# Tuning a minibinder against a Rhizobiaceae solute-binding protein

The target is a solute-binding protein family 3/N-terminal domain-containing protein from Rhizobiaceae. Proteins of this family typically capture small molecules for bacterial transport systems.

The binding site spans helices, strands and loops. Much of it is lined with lysine and arginine, whose side chains carry a positive charge at the end of a hydrocarbon stem, but it also includes acidic, neutral polar and hydrophobic residues.

Target sequence: MLSRRLFCATTLTIAAFGAVAQPVKAAGTDTIYYNSSGNKEKTLGFEVLKLALEKSGKSYALKPSPTGYSSNAGMVDAIANGAQIDIAWVNASKAVSSKLLSVPFPVDMGLGGYRLFLIDSRRQAEFSTVRNLQGLKNFIALQGTGWADVDVLRKSNLTVRTGPQKNLYRMTIGKRGDYFARGVNEALNEQAKQVAELPDLSVETSLVLQYPSASIFYVSKARPELRDDLMRGLEAAWKDGSFQKTFLSNPDIKLALDKGNLKSRTIIKIPNPNLPEDILAMDERYWFKP

The binder is a 91-residue minibinder with an N-terminal loop and four helices.

Starting sequence: GDDDENAGYDPAELRDEIAFWRSVLASSALGSPELAELRSLAEEYLALLEQLLKDPADEDLEDRSYDVWDAMMRRHPAAMDDVLEERRRQR

In silico complex, binder last:
Amino acid sequence: MLSRRLFCATTLTIAAFGAVAQPVKAAGTDTIYYNSSGNKEKTLGFEVLKLALEKSGKSYALKPSPTGYSSNAGMVDAIANGAQIDIAWVNASKAVSSKLLSVPFPVDMGLGGYRLFLIDSRRQAEFSTVRNLQGLKNFIALQGTGWADVDVLRKSNLTVRTGPQKNLYRMTIGKRGDYFARGVNEALNEQAKQVAELPDLSVETSLVLQYPSASIFYVSKARPELRDDLMRGLEAAWKDGSFQKTFLSNPDIKLALDKGNLKSRTIIKIPNPNLPEDILAMDERYWFKP
Amino acid sequence: GDDDENAGYDPAELRDEIAFWRSVLASSALGSPELAELRSLAEEYLALLEQLLKDPADEDLEDRSYDVWDAMMRRHPAAMDDVLEERRRQR
């Protein structure tokens, strides 16, 4: 932690070690690039990122990446390959953890693993008869192409069809699939945004599909100090209550907790075989309990 | 969460859909005269899927495929329910 390196070794023709291999990073604010696509500044993850950096004890500047990435896989690969993007927040998976450094703190407290269904309101009675996973297997799930949830559902023998997210709402009403599973922190807001164009789109009222899930920060393997700084900042924010205040003040979280009705639903639990063991084993206090 | 825009459709899923509708059209499932319009819409749907396989992110093809599918479902709901139930039994 406290290795001092000789300052200002100039570049490139460095002799054998008697001088440190490179100069220490220049004084001043380190810059962290996040994905410029997808309105990331409007998310809980961005609010938590700012909080974590404020609590980290170091000065960081956040900037949008010069190139926007429209898919999680493309974004993760760009970070891993040294493009000008340093950080993402996505659902934890073994695949992403193999490519990037994880910050094992659940930004969403695992709430995204409580899945509500967007459905055609005229079909509510069909879903109201479902009592368990076996009954749910008679229906076709819709998910976004390339989403980690696709594999989670399929490994529990649920049938999944995929498409671009913008089309999934119309696919639900058009019966190209039967339900669109979304986190409780997403479903209500998304239904509200779609209902003017799709008046029969509703949130299914009787079920919740639950699996372990955590949105976490991932950073470039070239930035291990950023990972450590983020973890320190998040632990500090938890200890002083500022994380909990940020979380509970978020409009999507408030809506989910106020209107999600999680306690009254039949819960269907499935495993998440793609969740890394160290993420699954995070302190239970960090996991939301309805 | 993990919300972001995704490009297009999965080619493996498009191939599975194409194979299913080729099978439907090769069978007698839509062969009766009162289903002639549904058969014509299904042929159009299949052709759009074949084009989407070549360019899964083409928004015009996507939109057209939804319009054709919605017409199949709206105009022929009972026959489409039968086709979709048969598909579920095959999976």

All structures and outcomes here are computed predictions about the interface, with no measurements behind them. Each trial makes one or more replacements in the parent sequence, meaning the best design so far, and only an improvement is carried forward.

## Helix 3 and the N-terminal loop

Trial 1 makes the replacement W69E, and with it the binder likely ranks below the parent sequence. On helix 3, the binder's W69 lies against the target's R176 and hydrogen-bonds to the backbone of target G174. Glutamate trades these contacts for a salt bridge to R176. Nearby, binder Y66 loses its hold on target N167 and M171.

New salt bridges also appear from binder E17 to target R176 and from binder D63 to target K166, yet they do not make up the difference. The likely lesson is that an opposite charge is not always an arginine's best partner: tryptophan offers both a broad face to rest on and an NH for the neighbouring backbone.

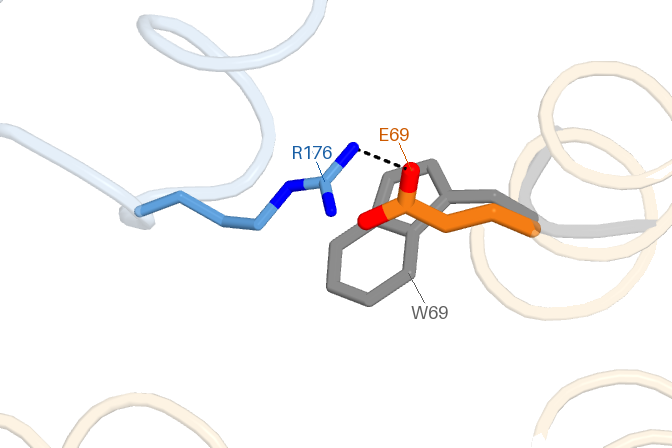
W69E beside target R176, with the old binder laid onto the new pose, the old side chain in gray, the new one in orange and the target in blue. These views use one predicted model apiece and draw its polar contacts as dashes; a bond that most other predictions lack is treated as absent in the text.

Trial 2 puts N6M in the N-terminal loop, and predicted binding afterwards is about the same. The binder's asparagine only grazes target S70, whereas methionine settles against target T145 and G146. That added contact may be too exposed to repay the cost of ordering a flexible side chain. The parent sequence keeps N6.

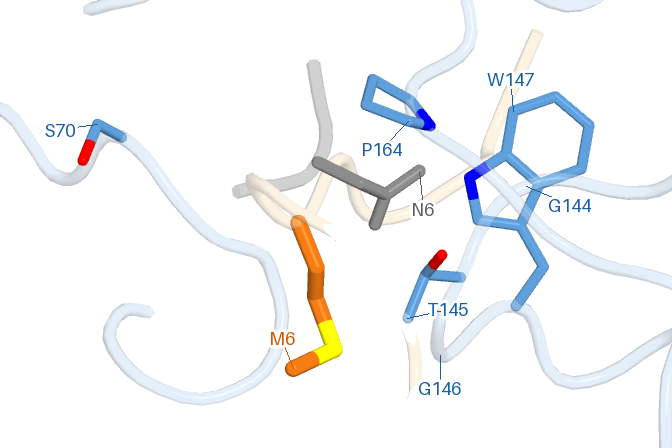
N6M with target S70, G144, T145, G146, W147 and P164.

## Helix 4 and the C-terminus

Trial 3 combines L84I and R91E, and there is reason to expect that the pair makes binding stronger. On helix 4, the binder's L84 hardly reaches target K175, while isoleucine rests against it. At the binder's C-terminus, R91 has no lasting partner, while glutamate forms a salt bridge with target R161.

Elsewhere, binder D63 gains a salt bridge to target K166, while binder D2 loses contact with target V90 and binder Y66 loses its hydrogen bond to target N167. Closer packing and a complementary charge are both plausible contributors, but the trial cannot separate them. Both replacements enter the parent sequence.

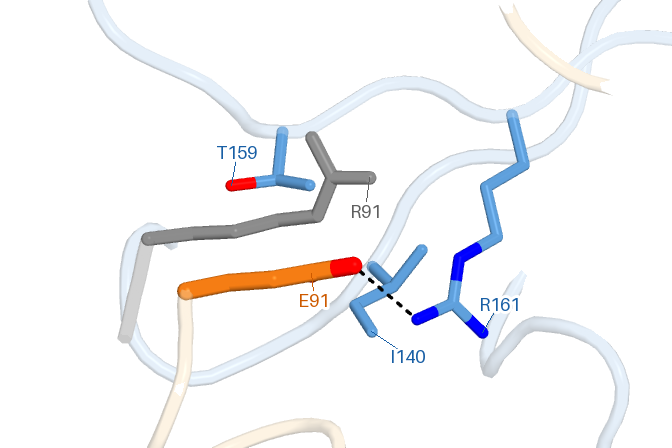
R91E with target I140, T159 and R161.

## Around target R176 and N91

Trial 4 changes helix 3 with W69F and M73L, and the resulting binder likely ranks below the parent sequence. Phenylalanine still lies against target R176, but it lacks tryptophan's ring NH and loses the hydrogen bond to the backbone of target G174. Leucine keeps methionine's contact with target K175 and also touches G174.

The missing hydrogen bond is a tempting explanation, since W69E loses it too, although M73L could share the responsibility. Neither replacement is kept.

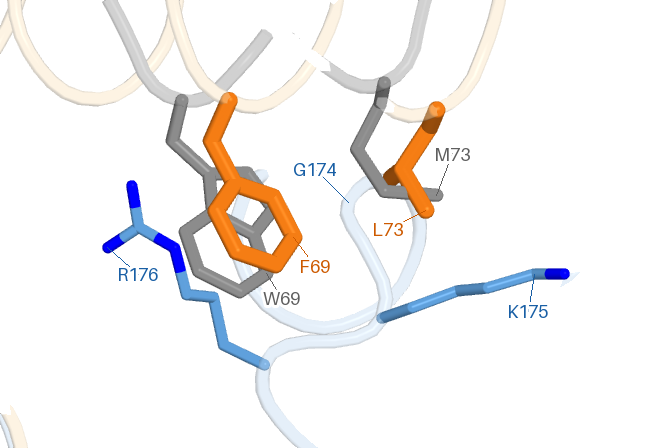
W69F and M73L with target G174, K175 and R176.

Trial 5 introduces D2L in the N-terminal loop, after which modelled binding is essentially unchanged. The binder's aspartate hydrogen-bonds to target N72, and leucine instead leans on target V90 and N91. This looks like an even exchange of a polar contact for a packing contact, and D2 stays.

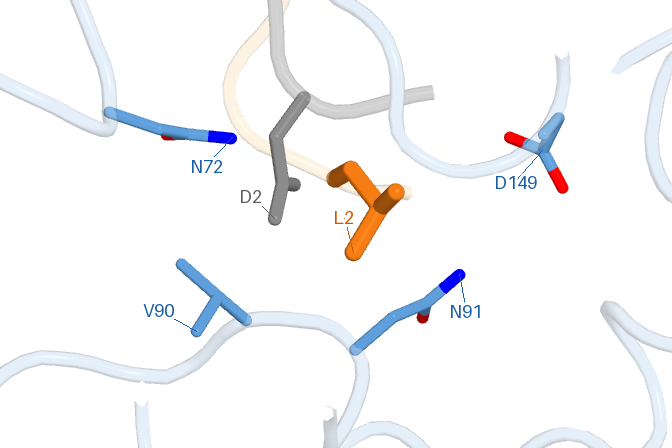
D2L with target N72, V90, N91 and D149.

Trial 6 makes Y45F on helix 2, and there is reason to expect stronger binding. The binder's tyrosine hydrogen-bonds to target R176. Phenylalanine, the same ring without the hydroxyl, sits against that arginine, and binder E17 gains a salt bridge to it.

One interpretation is that removing the hydroxyl frees the arginine to pair with a charged partner. A replacement can thus matter through what it allows its neighbours to do. F45 joins the parent sequence.

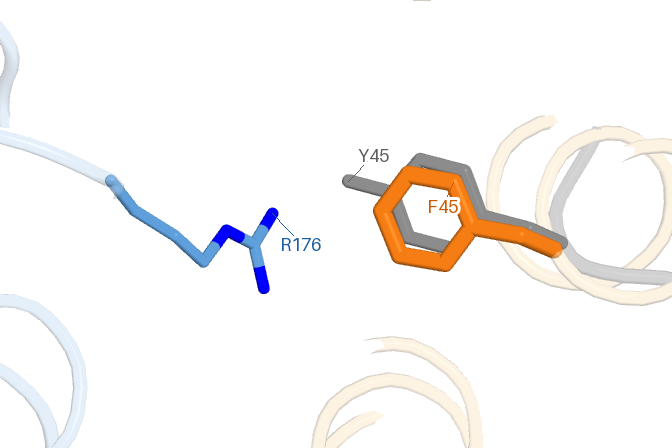
Y45F beside target R176.

## Helix 3 along target K166 to K175

Trial 7 makes E62I, with which the binder likely ranks alongside the parent sequence. The binder's E62 forms a salt bridge with target K166 and a hydrogen bond with target N167. Isoleucine makes neither and only brushes target P164 and N167. Binder D2 also loses its contacts with target N91.

The glutamate's bonds apparently bring little net benefit, perhaps because binder D63 can already pair with the same lysine. The replacement is not carried forward.

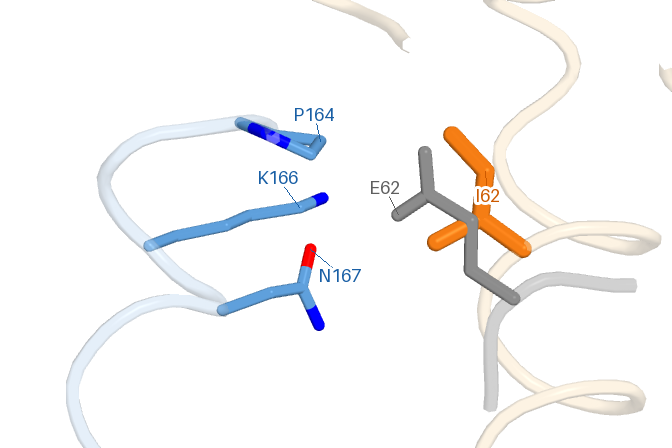
E62I with target P164, K166 and N167.

Trial 8 tries E62Q at the same position, and binding after this replacement is predicted to be stronger. In place of glutamate's salt bridge to target K166 and hydrogen bond to target N167, glutamine hydrogen-bonds to K166. Binder Y9 also gains contact with target M171.

Position 62 sits among acidic binder residues, including E59 and D63, so removing its charge may ease local repulsion. On that reading, isoleucine breaks even because it also gives up the polar contacts, while glutamine sheds the charge and still holds the lysine. Q62 becomes part of the parent sequence.

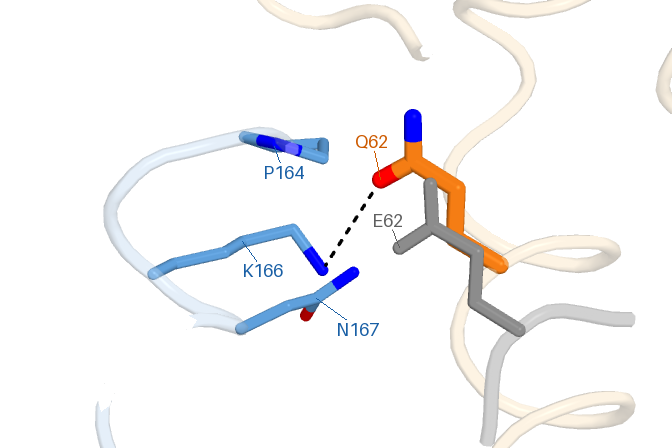
E62Q with target P164, K166 and N167.

Trial 9 pairs A7S with M73W, and there is reason to expect that together they make binding much weaker. In the binder's N-terminal loop, A7 lightly touches target P164, and serine finds no stable contact. On helix 3, tryptophan lies against target K175 as methionine does. However, binder I84 loses its contact with that lysine, and binder R87 no longer rests on target R161, although binder Y66 gains contact with target R176.

The bulky ring may disturb the way helix 4 meets the target, but a cost from A7S cannot be excluded. Both replacements are dropped.

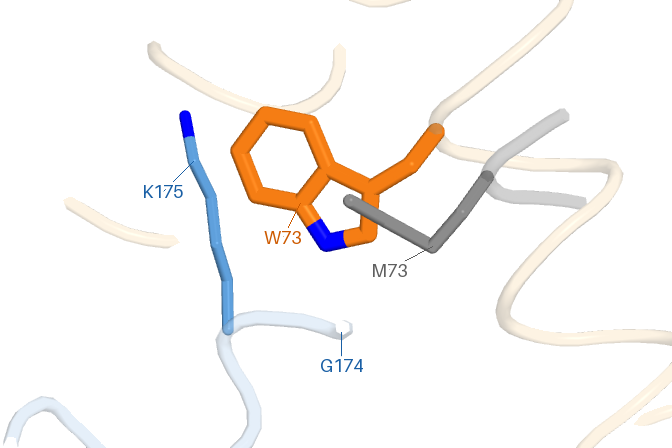
M73W with target G174 and K175.

## The N-terminal loop and helix 1

Trial 10 brings in D4L and E13D, and with them the binder likely ranks below the parent sequence. In the loop, the binder's D4 skims target S71 and N72. Leucine comes near more of the target, including N35, K40 and S70, without making firm contact.

On helix 1, the binder's E13 forms a salt bridge with target R154, lies along target R161 and T162, and hydrogen-bonds to both the backbone and side chain of T162. Aspartate, one carbon shorter, keeps only the bond to that side chain. Elsewhere, binder F45 gains contact with target R176 and binder Y9 slips off target M171. Lost reach at position 13 is a plausible cause, though it is not tested alone, and neither replacement is kept.

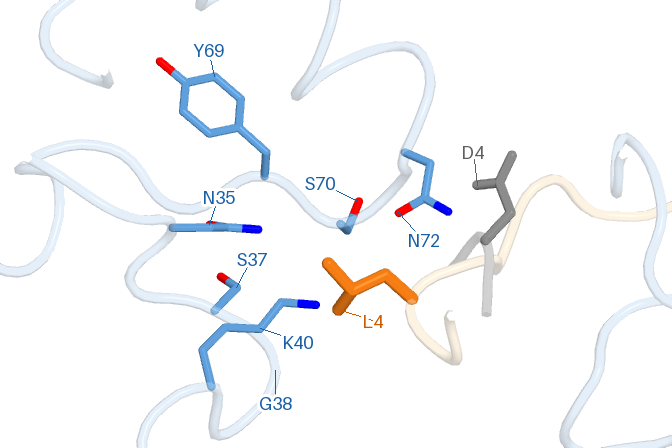
D4L with target N35, S37, G38, K40, Y69, S70 and N72.

Trial 11 makes E13T by itself, and computed binding afterwards is much weaker. Threonine retains only a glancing contact with target T162. The salt bridge to target R154, the hydrogen bonds to T162 and the packing along target R161 all disappear.

This single replacement shows how much the prediction depends on binder position 13. A short, neutral, branched side chain seems unable to supply either the reach or the charge of glutamate, so E13 stays.

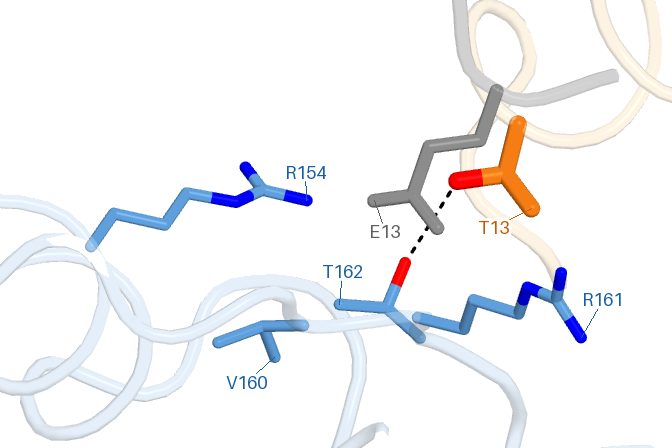
E13T with target R154, V160, R161 and T162.

Trial 12 places G1D at the binder's N-terminus, and there is reason to expect binding that is neither stronger nor weaker. Glycine makes only faint contact with target N91 and E186. Aspartate rests against target E186, bringing its negative charge close to both that residue and target E190. The extra contact may offset the repulsion, or a mobile chain end may simply matter little. The parent sequence retains G1.

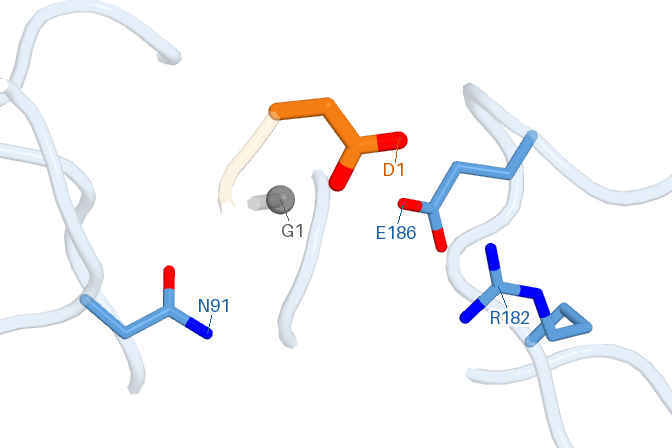
G1D with target N91, R182 and E186.

## Facing target K166, R161 and K175

Trial 13 makes E59D on helix 3, and the binder likely ranks level with the parent sequence. The binder's glutamate lies against target K166, while the shorter aspartate forms a salt bridge with it. That lysine already has partners in binder Q62 and D63, which may be why another brings no clear gain. E59 is retained.

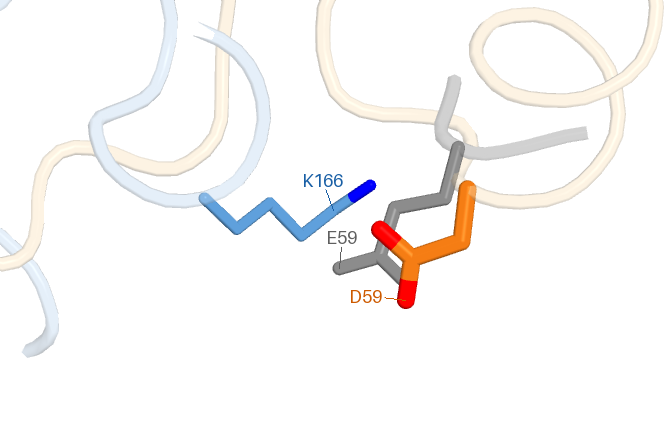
E59D beside target K166.

Trial 14 combines E13T with R87Q, and binding after the pair is predicted to be much weaker. Threonine again gives up the glutamate's network with target R154, R161 and T162. On helix 4, the binder's R87 rests against target R161 despite their like charges, and glutamine removes the repulsion along with most of the contact. Binder Y9 also leaves target M171, and binder E17 loses its salt bridge to target R176.

E13T alone is enough to produce a large predicted loss. R87Q does not rescue it, and its own effect remains unknown. Neither is carried forward.

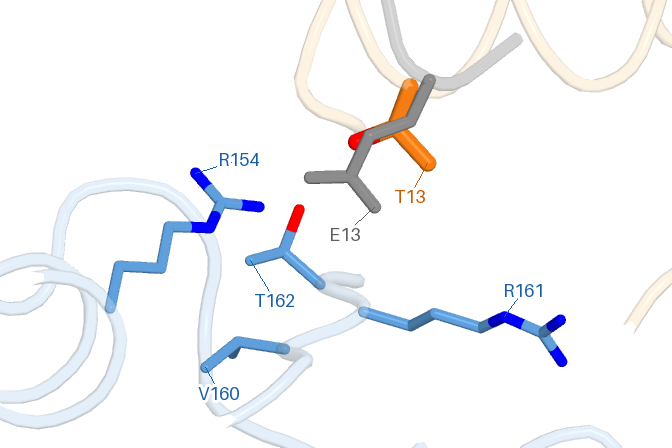
E13T shown with target R154, V160, R161 and T162.

Trial 15 puts D81W on helix 4, and there is reason to expect that it weakens binding. The binder's aspartate forms a salt bridge with target K175, whereas tryptophan finds no consistent partner. Farther away, binder D4 gains contact with target S71 and N72, and binder Y9 loses contact with target M171.

The lost salt bridge is the simplest explanation. Binder M73 and I84 already provide nonpolar contact with the lysine, and D81 probably complements them by balancing its charge. D81 stays.

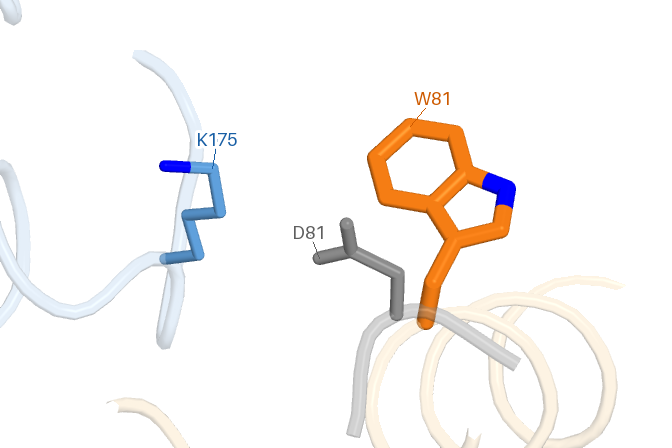
D81W beside target K175.

## The whole interface

The best design overall is the one from trial 8, which carries Y45F, E62Q, L84I and R91E. It is predicted to bind far better than the starting sequence, and its interface is modelled with confidence.

Final sequence: GDDDENAGYDPAELRDEIAFWRSVLASSALGSPELAELRSLAEEFLALLEQLLKDPADEDLQDRSYDVWDAMMRRHPAAMDDVIEERRRQE

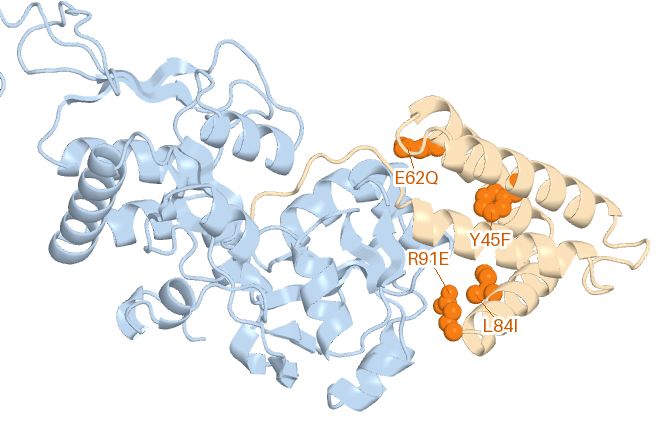
The final complex, with the target in pale blue, the binder in pale orange and the side chains that differ from the start as orange spheres.

## What this target wants from a binder

The predictions favor acidic side chains that reach particular basic partners. The clearest case is glutamate at binder position 13, which engages target R154 and T162, followed by aspartate at position 81 opposite target K175. Binder E91, facing target R161, is favored as a pair with I84. The final model also links binder D3 to target R182, binder E17 to target R176, binder D63 to target K166, and binder D67 and D70 to target R170, although no trial varies these positions.

Around target G174 to R176, the predictions favor well-fitted aromatic and nonpolar side chains on the binder: tryptophan at 69 with its ring and hydrogen-bond donor, phenylalanine over tyrosine at 45, and M73 and I84 along target K175. Binder Y9 and Y66 add untested aromatic contacts around target M171. At binder position 62, neutral, polar glutamine ranks above both glutamate and isoleucine.

The replacements tried at binder positions 1, 2, 6 and 59 make little predicted difference, even where they add contacts. The predictions argue against shortening E13, exchanging W69 for an acid or trading D81 for a bulky ring. They also suggest caution with W69F and with changes to M73, which appear only in paired replacements. On this largely positive surface, they reward negative charge where it is well placed, and they do not reward every added salt bridge.